Interviewer: The target is an anti-sigma factor antagonist from Bacillaceae.

Target sequence: MIHFSTKEENERLEVTFEGDLDIDSTEVIGEQLLPLMGKYKSVLINFEQVPFVDSSGIGLLLDMVQTLGEAGTDVTISHVQKDVQDVFELLQIPDILGEGVVI

Starting binder sequence: SNKRRNVRLTPAIKAQLDKDGDLLFDLAKKVNPELVDHYFEIGETLIEKLKESDDPEVLETVEELEKAWNEAKSKREKVRVAAHLLNLYLVARR

Predicted starting complex, target first:
């Protein structure tokens, strides 16, 4: 399950994820985080404390970034750990998310 | 250490993995149809990687998934099996 903390600066939100991005993260992302993030022009999501993602976690991430982008919120993802970076590379997640999202 | 690794999936988890595969297929097709072909190739790559396991339960499960992979009739069906292969791969790595 994912947990998050936030730091607000003007129209930018910094979100730090902690834990596993998986199926159990659906409510946290869909009901808590999405409504909050949609209030900002830009959101940075820090992955430094995310050691594991599963296929459902990938789906939640893709849907979240797409939904926010359609609503006018720019999302970037930073500090992806090696093991998670390998999954992102395998699935070519940066290509799906678009230029400049995974940094 | 675990006395056994649980790489078996309940019917409910299998259904969720099919949904995950369908989501991945639909998003890839929407963004860039060539990514669908890439996810087809991922299935083959994951089978090769999983066959390198020293865990008999992982090896038994990848044999089952390879059979399903070879029986799949469409790219959507193959991407569904790829989602199962991905789940096995990620669980086996922990």
């Amino acid at each position: 399950m994912i947990h998050f903390s936030t730091k607000e600066e003007n129209e930018r939100l910094e979100v730090t994820f902690e834990g596993d991005l998986d199926i159990d993260s659906t409510e946290v992302i869909g009901e808590q985080l999405l409504p909050l993030m949609g209030k900002y022009k830009s959101v940075l999501i820090n992955f430094e404390q995310v050691p594991f993602v599963d296929s459902s976690g990938i789906g939640l991430l893709l849907d979240m970034v797409q939904t926010l982008g359609e609503a006018g919120t720019d999302v970037t993802i930073s500090h992806v750990q090696k093991d998670v970076q390998d999954v992102f590379e395998l699935l070519q997640i940066p290509d799906i998310l678009g230029e400049g999202v995974v940094i | 250490s675990n006395k056994r690794r649980n790489v078996r999936l309940t019917p409910a988890i299998k259904a969720q993995l099919d949904k995950d595969g369908d989501l991945l297929f639909d998003l890839a097709k929407k963004v860039n149809p060539e990514l669908v072909d890439h996810y087809f190739e991922i299935g083959e790559t994951l089978i090769e990687k999983l066959k390198e396991s020293d865990d008999p339960e992982v090896l038994e499960t990848v044999e089952e998934l390879e059979k399903a992979w070879n029986e799949a009739k469409s790219k959507r069906e193959k991407v569904r099996v790829a989602a199962h292969l991905l789940n096995l791969y990620l669980v086996a790595r922990r």

Every structure and outcome here is a computed prediction, with no binding measured.

What happens with Leu90Tyr, in the binder's fifth helix?

Designer: Predicted binding is far weaker than for the starting design. The binder's Leu90 rests against target Phe52, Asp54 and Val87, whereas the tyrosine variant cannot be placed on the target with confidence. The larger, more rigid side chain probably does not fit there. The starting design remains the current lead.

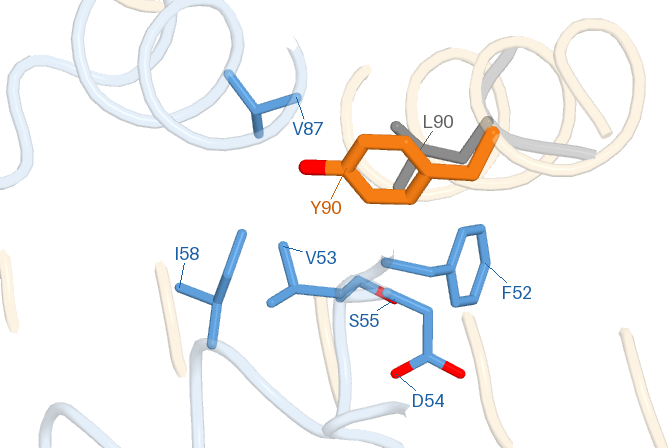
Binder swap Leu90Tyr, with the old side chain gray, the new one orange, and target residues including Phe52, Asp54 and Val87 blue. Only one of the repeated predictions is pictured each time, with dashes for its possible hydrogen bonds; only those that persist from model to model count as bonds in the text.

Interviewer: What about Leu35Asn, in the third helix?

Designer: Predicted affinity falls, so leucine stays. It lies against target Gln92 and Ile96, while asparagine keeps only Ile96. Elsewhere, binder His38 gains a hydrogen bond to target Gln92, and binder Gln16 loses contact with target Ile23. A polar amide may be a poor neighbour for the nonpolar Ile96.

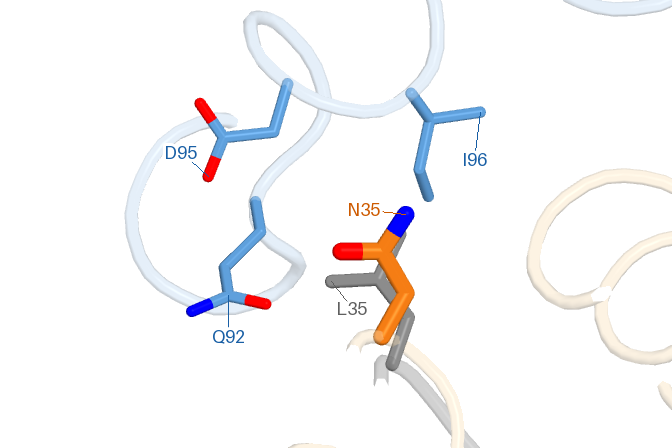
Binder swap Leu35Asn beside target Gln92, Asp95 and Ile96.

Interviewer: And Arg94Tyr, at the binder's C-terminus?

Designer: Predicted binding is reduced. Arginine forms a salt bridge with target Asp20 and leans on target Phe52. Tyrosine still meets Phe52 but has no positive charge to pair with the aspartate, which likely explains the loss. Arginine is kept.

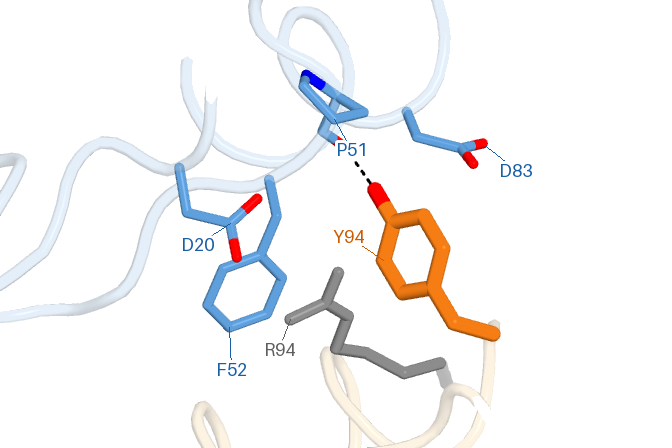
Binder swap Arg94Tyr with target Asp20, Pro51, Phe52 and Asp83.

Interviewer: How does Lys30Leu fare in the second helix?

Designer: Predicted binding is essentially unchanged. Lysine only grazes target Gln66 and Glu70, and leucine finds no lasting contact, so the added hydrophobic surface seems to have nothing to cover. The current lead keeps lysine.

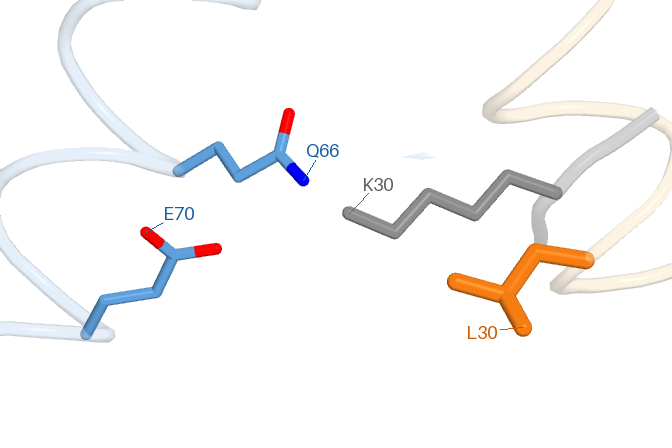
Binder swap Lys30Leu with target Gln66 and Glu70.

Interviewer: One position along, what does Val31Ser do?

Designer: Predicted affinity holds about level, and valine stays. Valine sits against target Ile96, which the smaller, polar serine hardly reaches. This particular contact appears to contribute little.

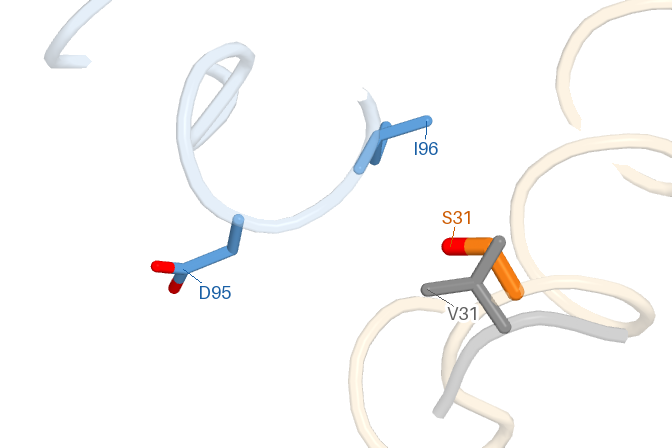
Binder swap Val31Ser near target Asp95 and Ile96.

Interviewer: And Val31Lys at the same position?

Designer: Predicted binding is again about the same. Lysine maintains valine's contact with target Ile96, presumably through its hydrocarbon stem, but forms no salt bridge with nearby Asp95. The position seems tolerant of both size and polarity, and the swap is not carried forward.

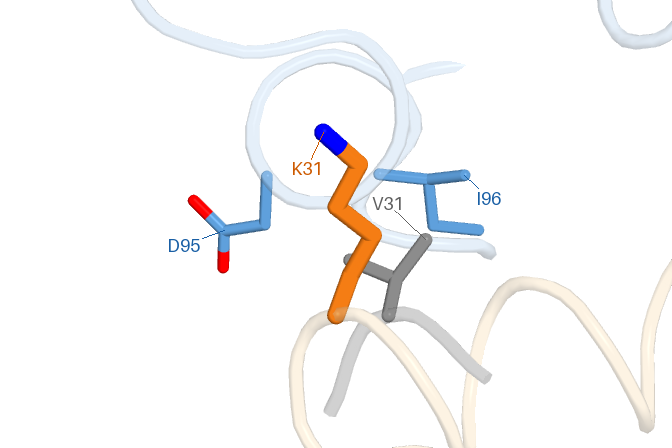
Binder swap Val31Lys near target Asp95 and Ile96.

Interviewer: What comes of Leu35Ile, in the third helix?

Designer: Predicted affinity rises, making this variant the current lead. Where leucine presses on target Gln92 and Ile96, isoleucine lightly brushes Leu91, Gln92, Asp95 and Ile96. Those faint contacts do not explain the gain. Taken with the asparagine variant, the result suggests that the site prefers a nonpolar side chain and is sensitive to its shape.

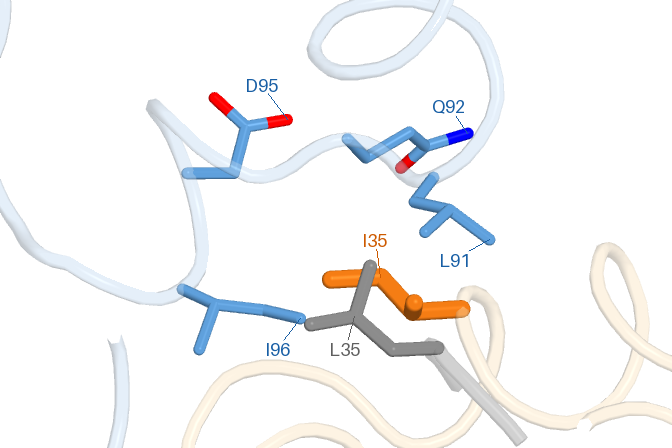
Binder swap Leu35Ile among target Leu91, Gln92, Asp95 and Ile96.

Interviewer: With Ile35 in place, what does Leu27Gln do in the second helix?

Designer: It leaves predicted affinity about where it was. Leucine's nonpolar contacts with target Leu62 and Ile96 give way to a hydrogen bond with target Gln66. The new bond may offset the lost packing. Leucine remains in the current lead.

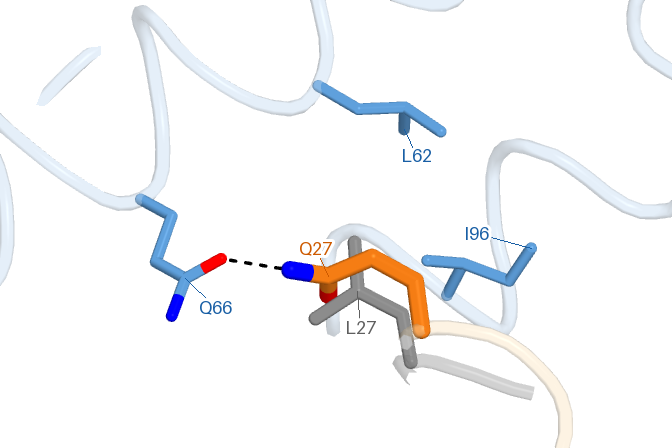
Binder swap Leu27Gln with target Leu62, Gln66 and Ile96.

Interviewer: Back at the C-terminus, how about Arg94Met?

Designer: Predicted binding is weaker, so arginine stays. Like tyrosine, methionine preserves the contact with target Phe52 and gives up the salt bridge to target Asp20. With both an aromatic and a flexible neutral replacement falling short, the positive charge looks important.

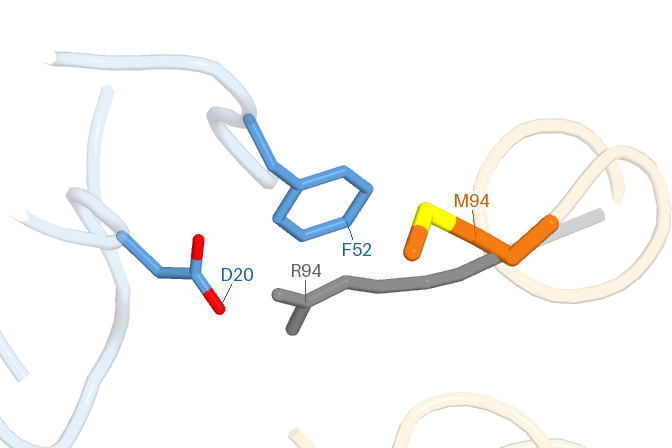
Binder swap Arg94Met beside target Asp20 and Phe52.

Interviewer: What is the effect of Arg4Tyr, in the first helix?

Designer: There is no real change in predicted binding. Arginine has no persistent contact with the target, and tyrosine only skims target Asp24. The position seems too peripheral to matter much, and the swap is left out.

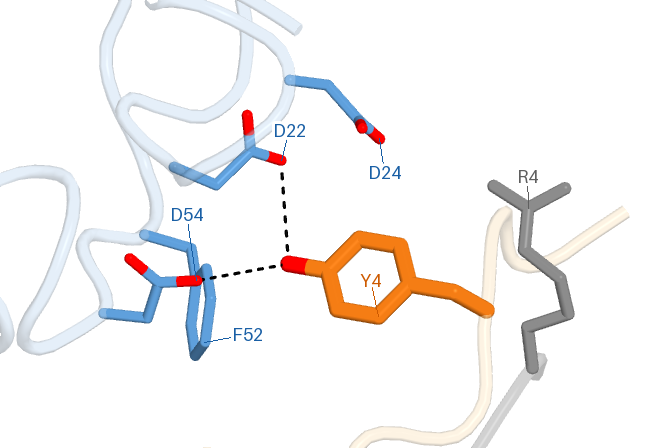
Binder swap Arg4Tyr with target Asp22, Asp24, Phe52 and Asp54.

Interviewer: And Tyr39His, in the third helix?

Designer: Predicted affinity is lower, and tyrosine is retained. Both side chains lie against target Leu91 and hydrogen-bond to its backbone, so the contacts alone do not account for the drop. Perhaps histidine's smaller, more polar ring covers the leucine less well.

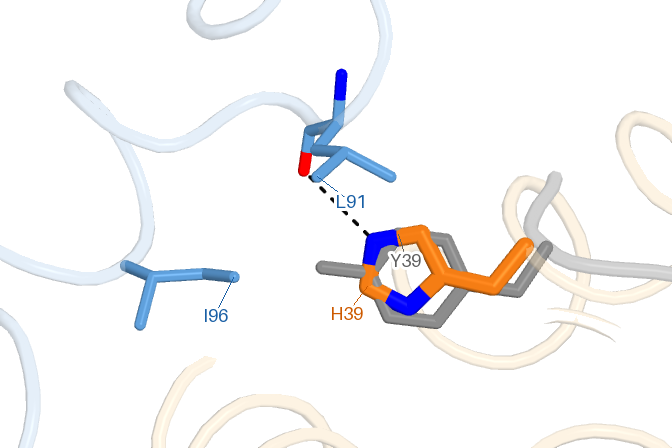
Binder swap Tyr39His near target Leu91 and Ile96.

Interviewer: A turn further along that helix, what happens with Ile42Asn?

Designer: Predicted affinity falls sharply. Isoleucine rests on target Leu90. Asparagine still touches that residue and adds a hydrogen bond to its backbone, but binder His38 loses its own bond to the same backbone. The amide may displace the histidine as a partner while putting polar atoms against a hydrophobic side chain. Isoleucine stays.

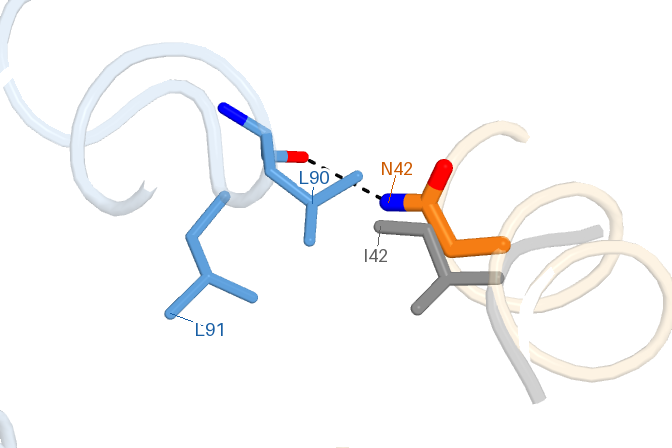
Binder swap Ile42Asn beside target Leu90 and Leu91.

Interviewer: How does Ile13Glu turn out, early in the second helix?

Designer: Predicted binding is stronger, and Glu13 joins Ile35 in the current lead. Isoleucine makes no stable target contact, whereas glutamate reaches target Ile23. The backbone of binder Asn87 also gains a hydrogen bond to target Ser55. Glutamate does bring its negative charge close to target Asp24, but the added contacts apparently outweigh any repulsion.

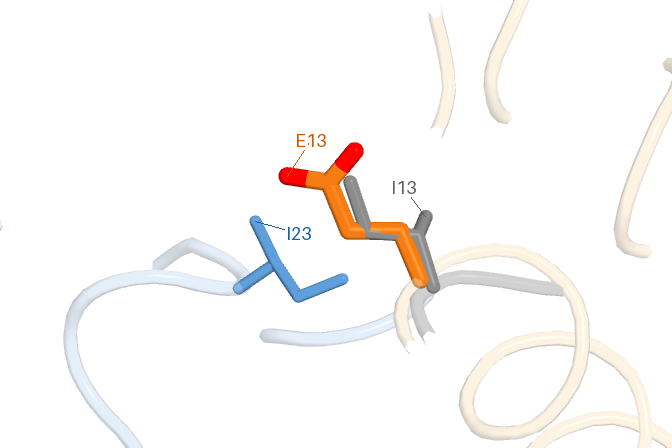
Binder swap Ile13Glu with target Ile23.

Interviewer: On that background, what about Leu27Asp?

Designer: Predicted binding is greatly reduced, so leucine is kept. It nestles against target Leu62 and Ile96, while aspartate makes only glancing contact with them and with Gln66. Binder Glu13 also loses its proximity to target Ile23 and Asp24, and binder Leu23 loses target Leu62, although binder Asp20 picks up target Ser55. Since neutral glutamine is tolerated here, the likely problem is a short, charged side chain beside a hydrophobic patch.

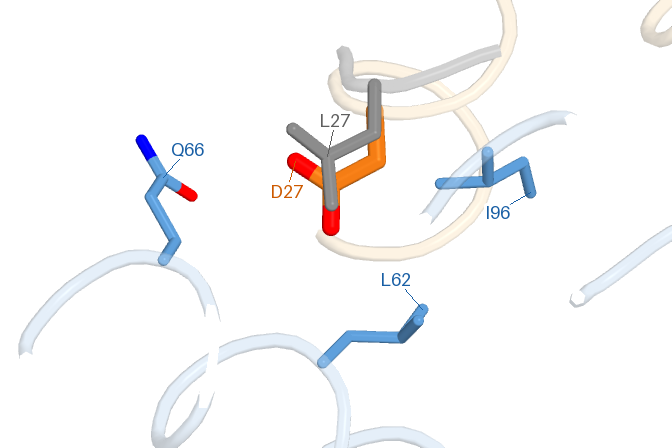
Binder swap Leu27Asp with target Leu62, Gln66 and Ile96.

Interviewer: What does Ala83Phe do in the fifth helix?

Designer: Predicted affinity is much higher, and this variant becomes the current lead. Alanine offers only a hydrogen bond from its backbone to target Ser55. Phenylalanine keeps that bond and settles against target Ser55 and Ile58, while binder Asn87 gains a hydrogen bond to the Ser55 backbone. The ring probably fills space that a methyl group leaves open, burying nonpolar surface.

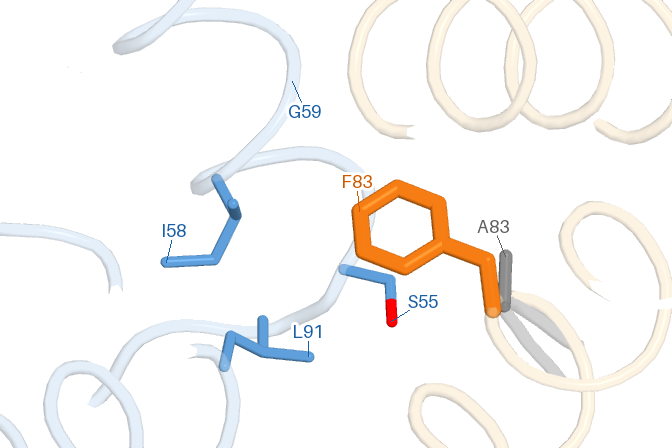
Binder swap Ala83Phe among target Ser55, Ile58, Gly59 and Leu91.

Interviewer: And Asp20Glu, in the binder's second helix?

Designer: Predicted binding is effectively unchanged. Aspartate touches target Gly59, and the longer glutamate also reaches target Ser56 and hydrogen-bonds to it. Binder Gln16 gains hydrogen bonds to target Thr26 and Ser56, and binder Leu17 meets Ser56 too. However, binder Ile35 loses target Gln92 and binder Phe83 loses target Ile58, so gains and losses may cancel. Aspartate stays.

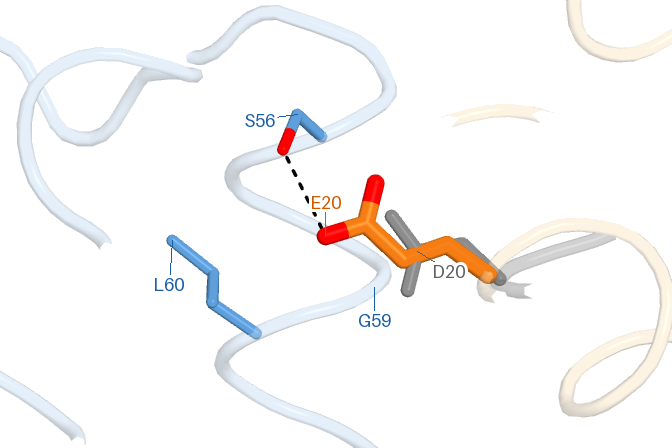
Binder swap Asp20Glu near target Ser56, Gly59 and Leu60.

Interviewer: What follows from Leu90Ala, in the binder's fifth helix?

Designer: Predicted affinity falls, and the swap is dropped. Alanine retains leucine's contacts with target Phe52 and Asp54 but no longer reaches Val87. Together with the tyrosine variant, this suggests a site sized for a medium nonpolar side chain.

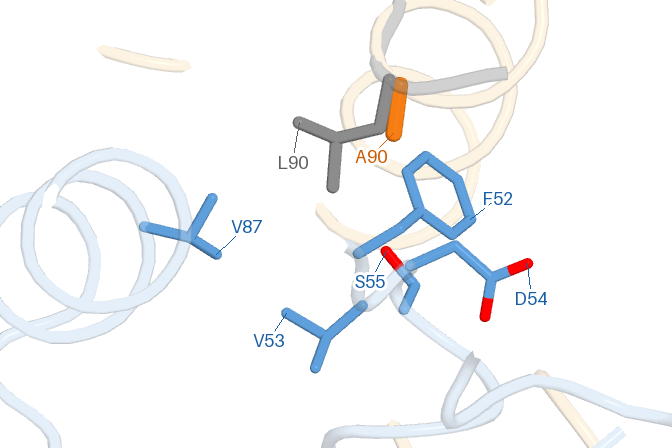
Binder swap Leu90Ala with target residues including Phe52, Asp54 and Val87.

Interviewer: Which design comes out best overall?

Designer: The one carrying Ile13Glu, Leu35Ile and Ala83Phe, whose predicted binding is far stronger than the starting design's and whose interface is modelled with confidence.

Final binder sequence: SNKRRNVRLTPAEKAQLDKDGDLLFDLAKKVNPEIVDHYFEIGETLIEKLKESDDPEVLETVEELEKAWNEAKSKREKVRVAFHLLNLYLVARR

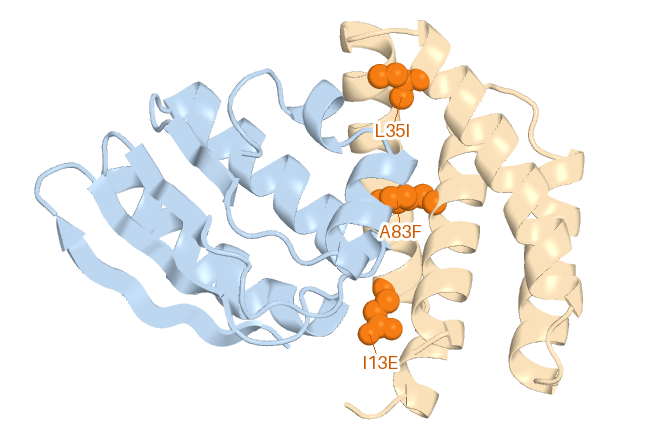
The whole final complex, with the target pale blue, the binder pale orange, and the side chains from Ile13Glu, Leu35Ile and Ala83Phe as orange spheres.

Interviewer: So what does this target want from a binder?

Designer: The predictions favor well-fitted nonpolar side chains supported by specific polar contacts. On the binder's fifth helix, that means phenylalanine at 83 against target Ser55 and Ile58, and leucine at 90 against target Phe52 and Val87. Just beyond, they favor arginine at 94 to pair with target Asp20.

On the third helix, they favor isoleucine at 35 and 42 and tyrosine at 39, covering target Leu90, Leu91, Gln92 and Ile96, with binder His38 and Tyr39 hydrogen-bonding to the target's backbone. On the second helix, they favor glutamate at 13 beside target Ile23, and either leucine or glutamine at 27. Binder positions 4, 20, 30 and 31 tolerate the swaps tried.

Interviewer: And what should a binder avoid?

Designer: Predicted binding suffers most with a bulky ring at binder position 90, aspartate at 27 or asparagine at 42. It also weakens with alanine at 90, asparagine at 35, histidine at 39 or a neutral residue at 94. An extra hydrogen bond is no guarantee of a gain, and the predictions most favor added packing that leaves the existing contacts intact.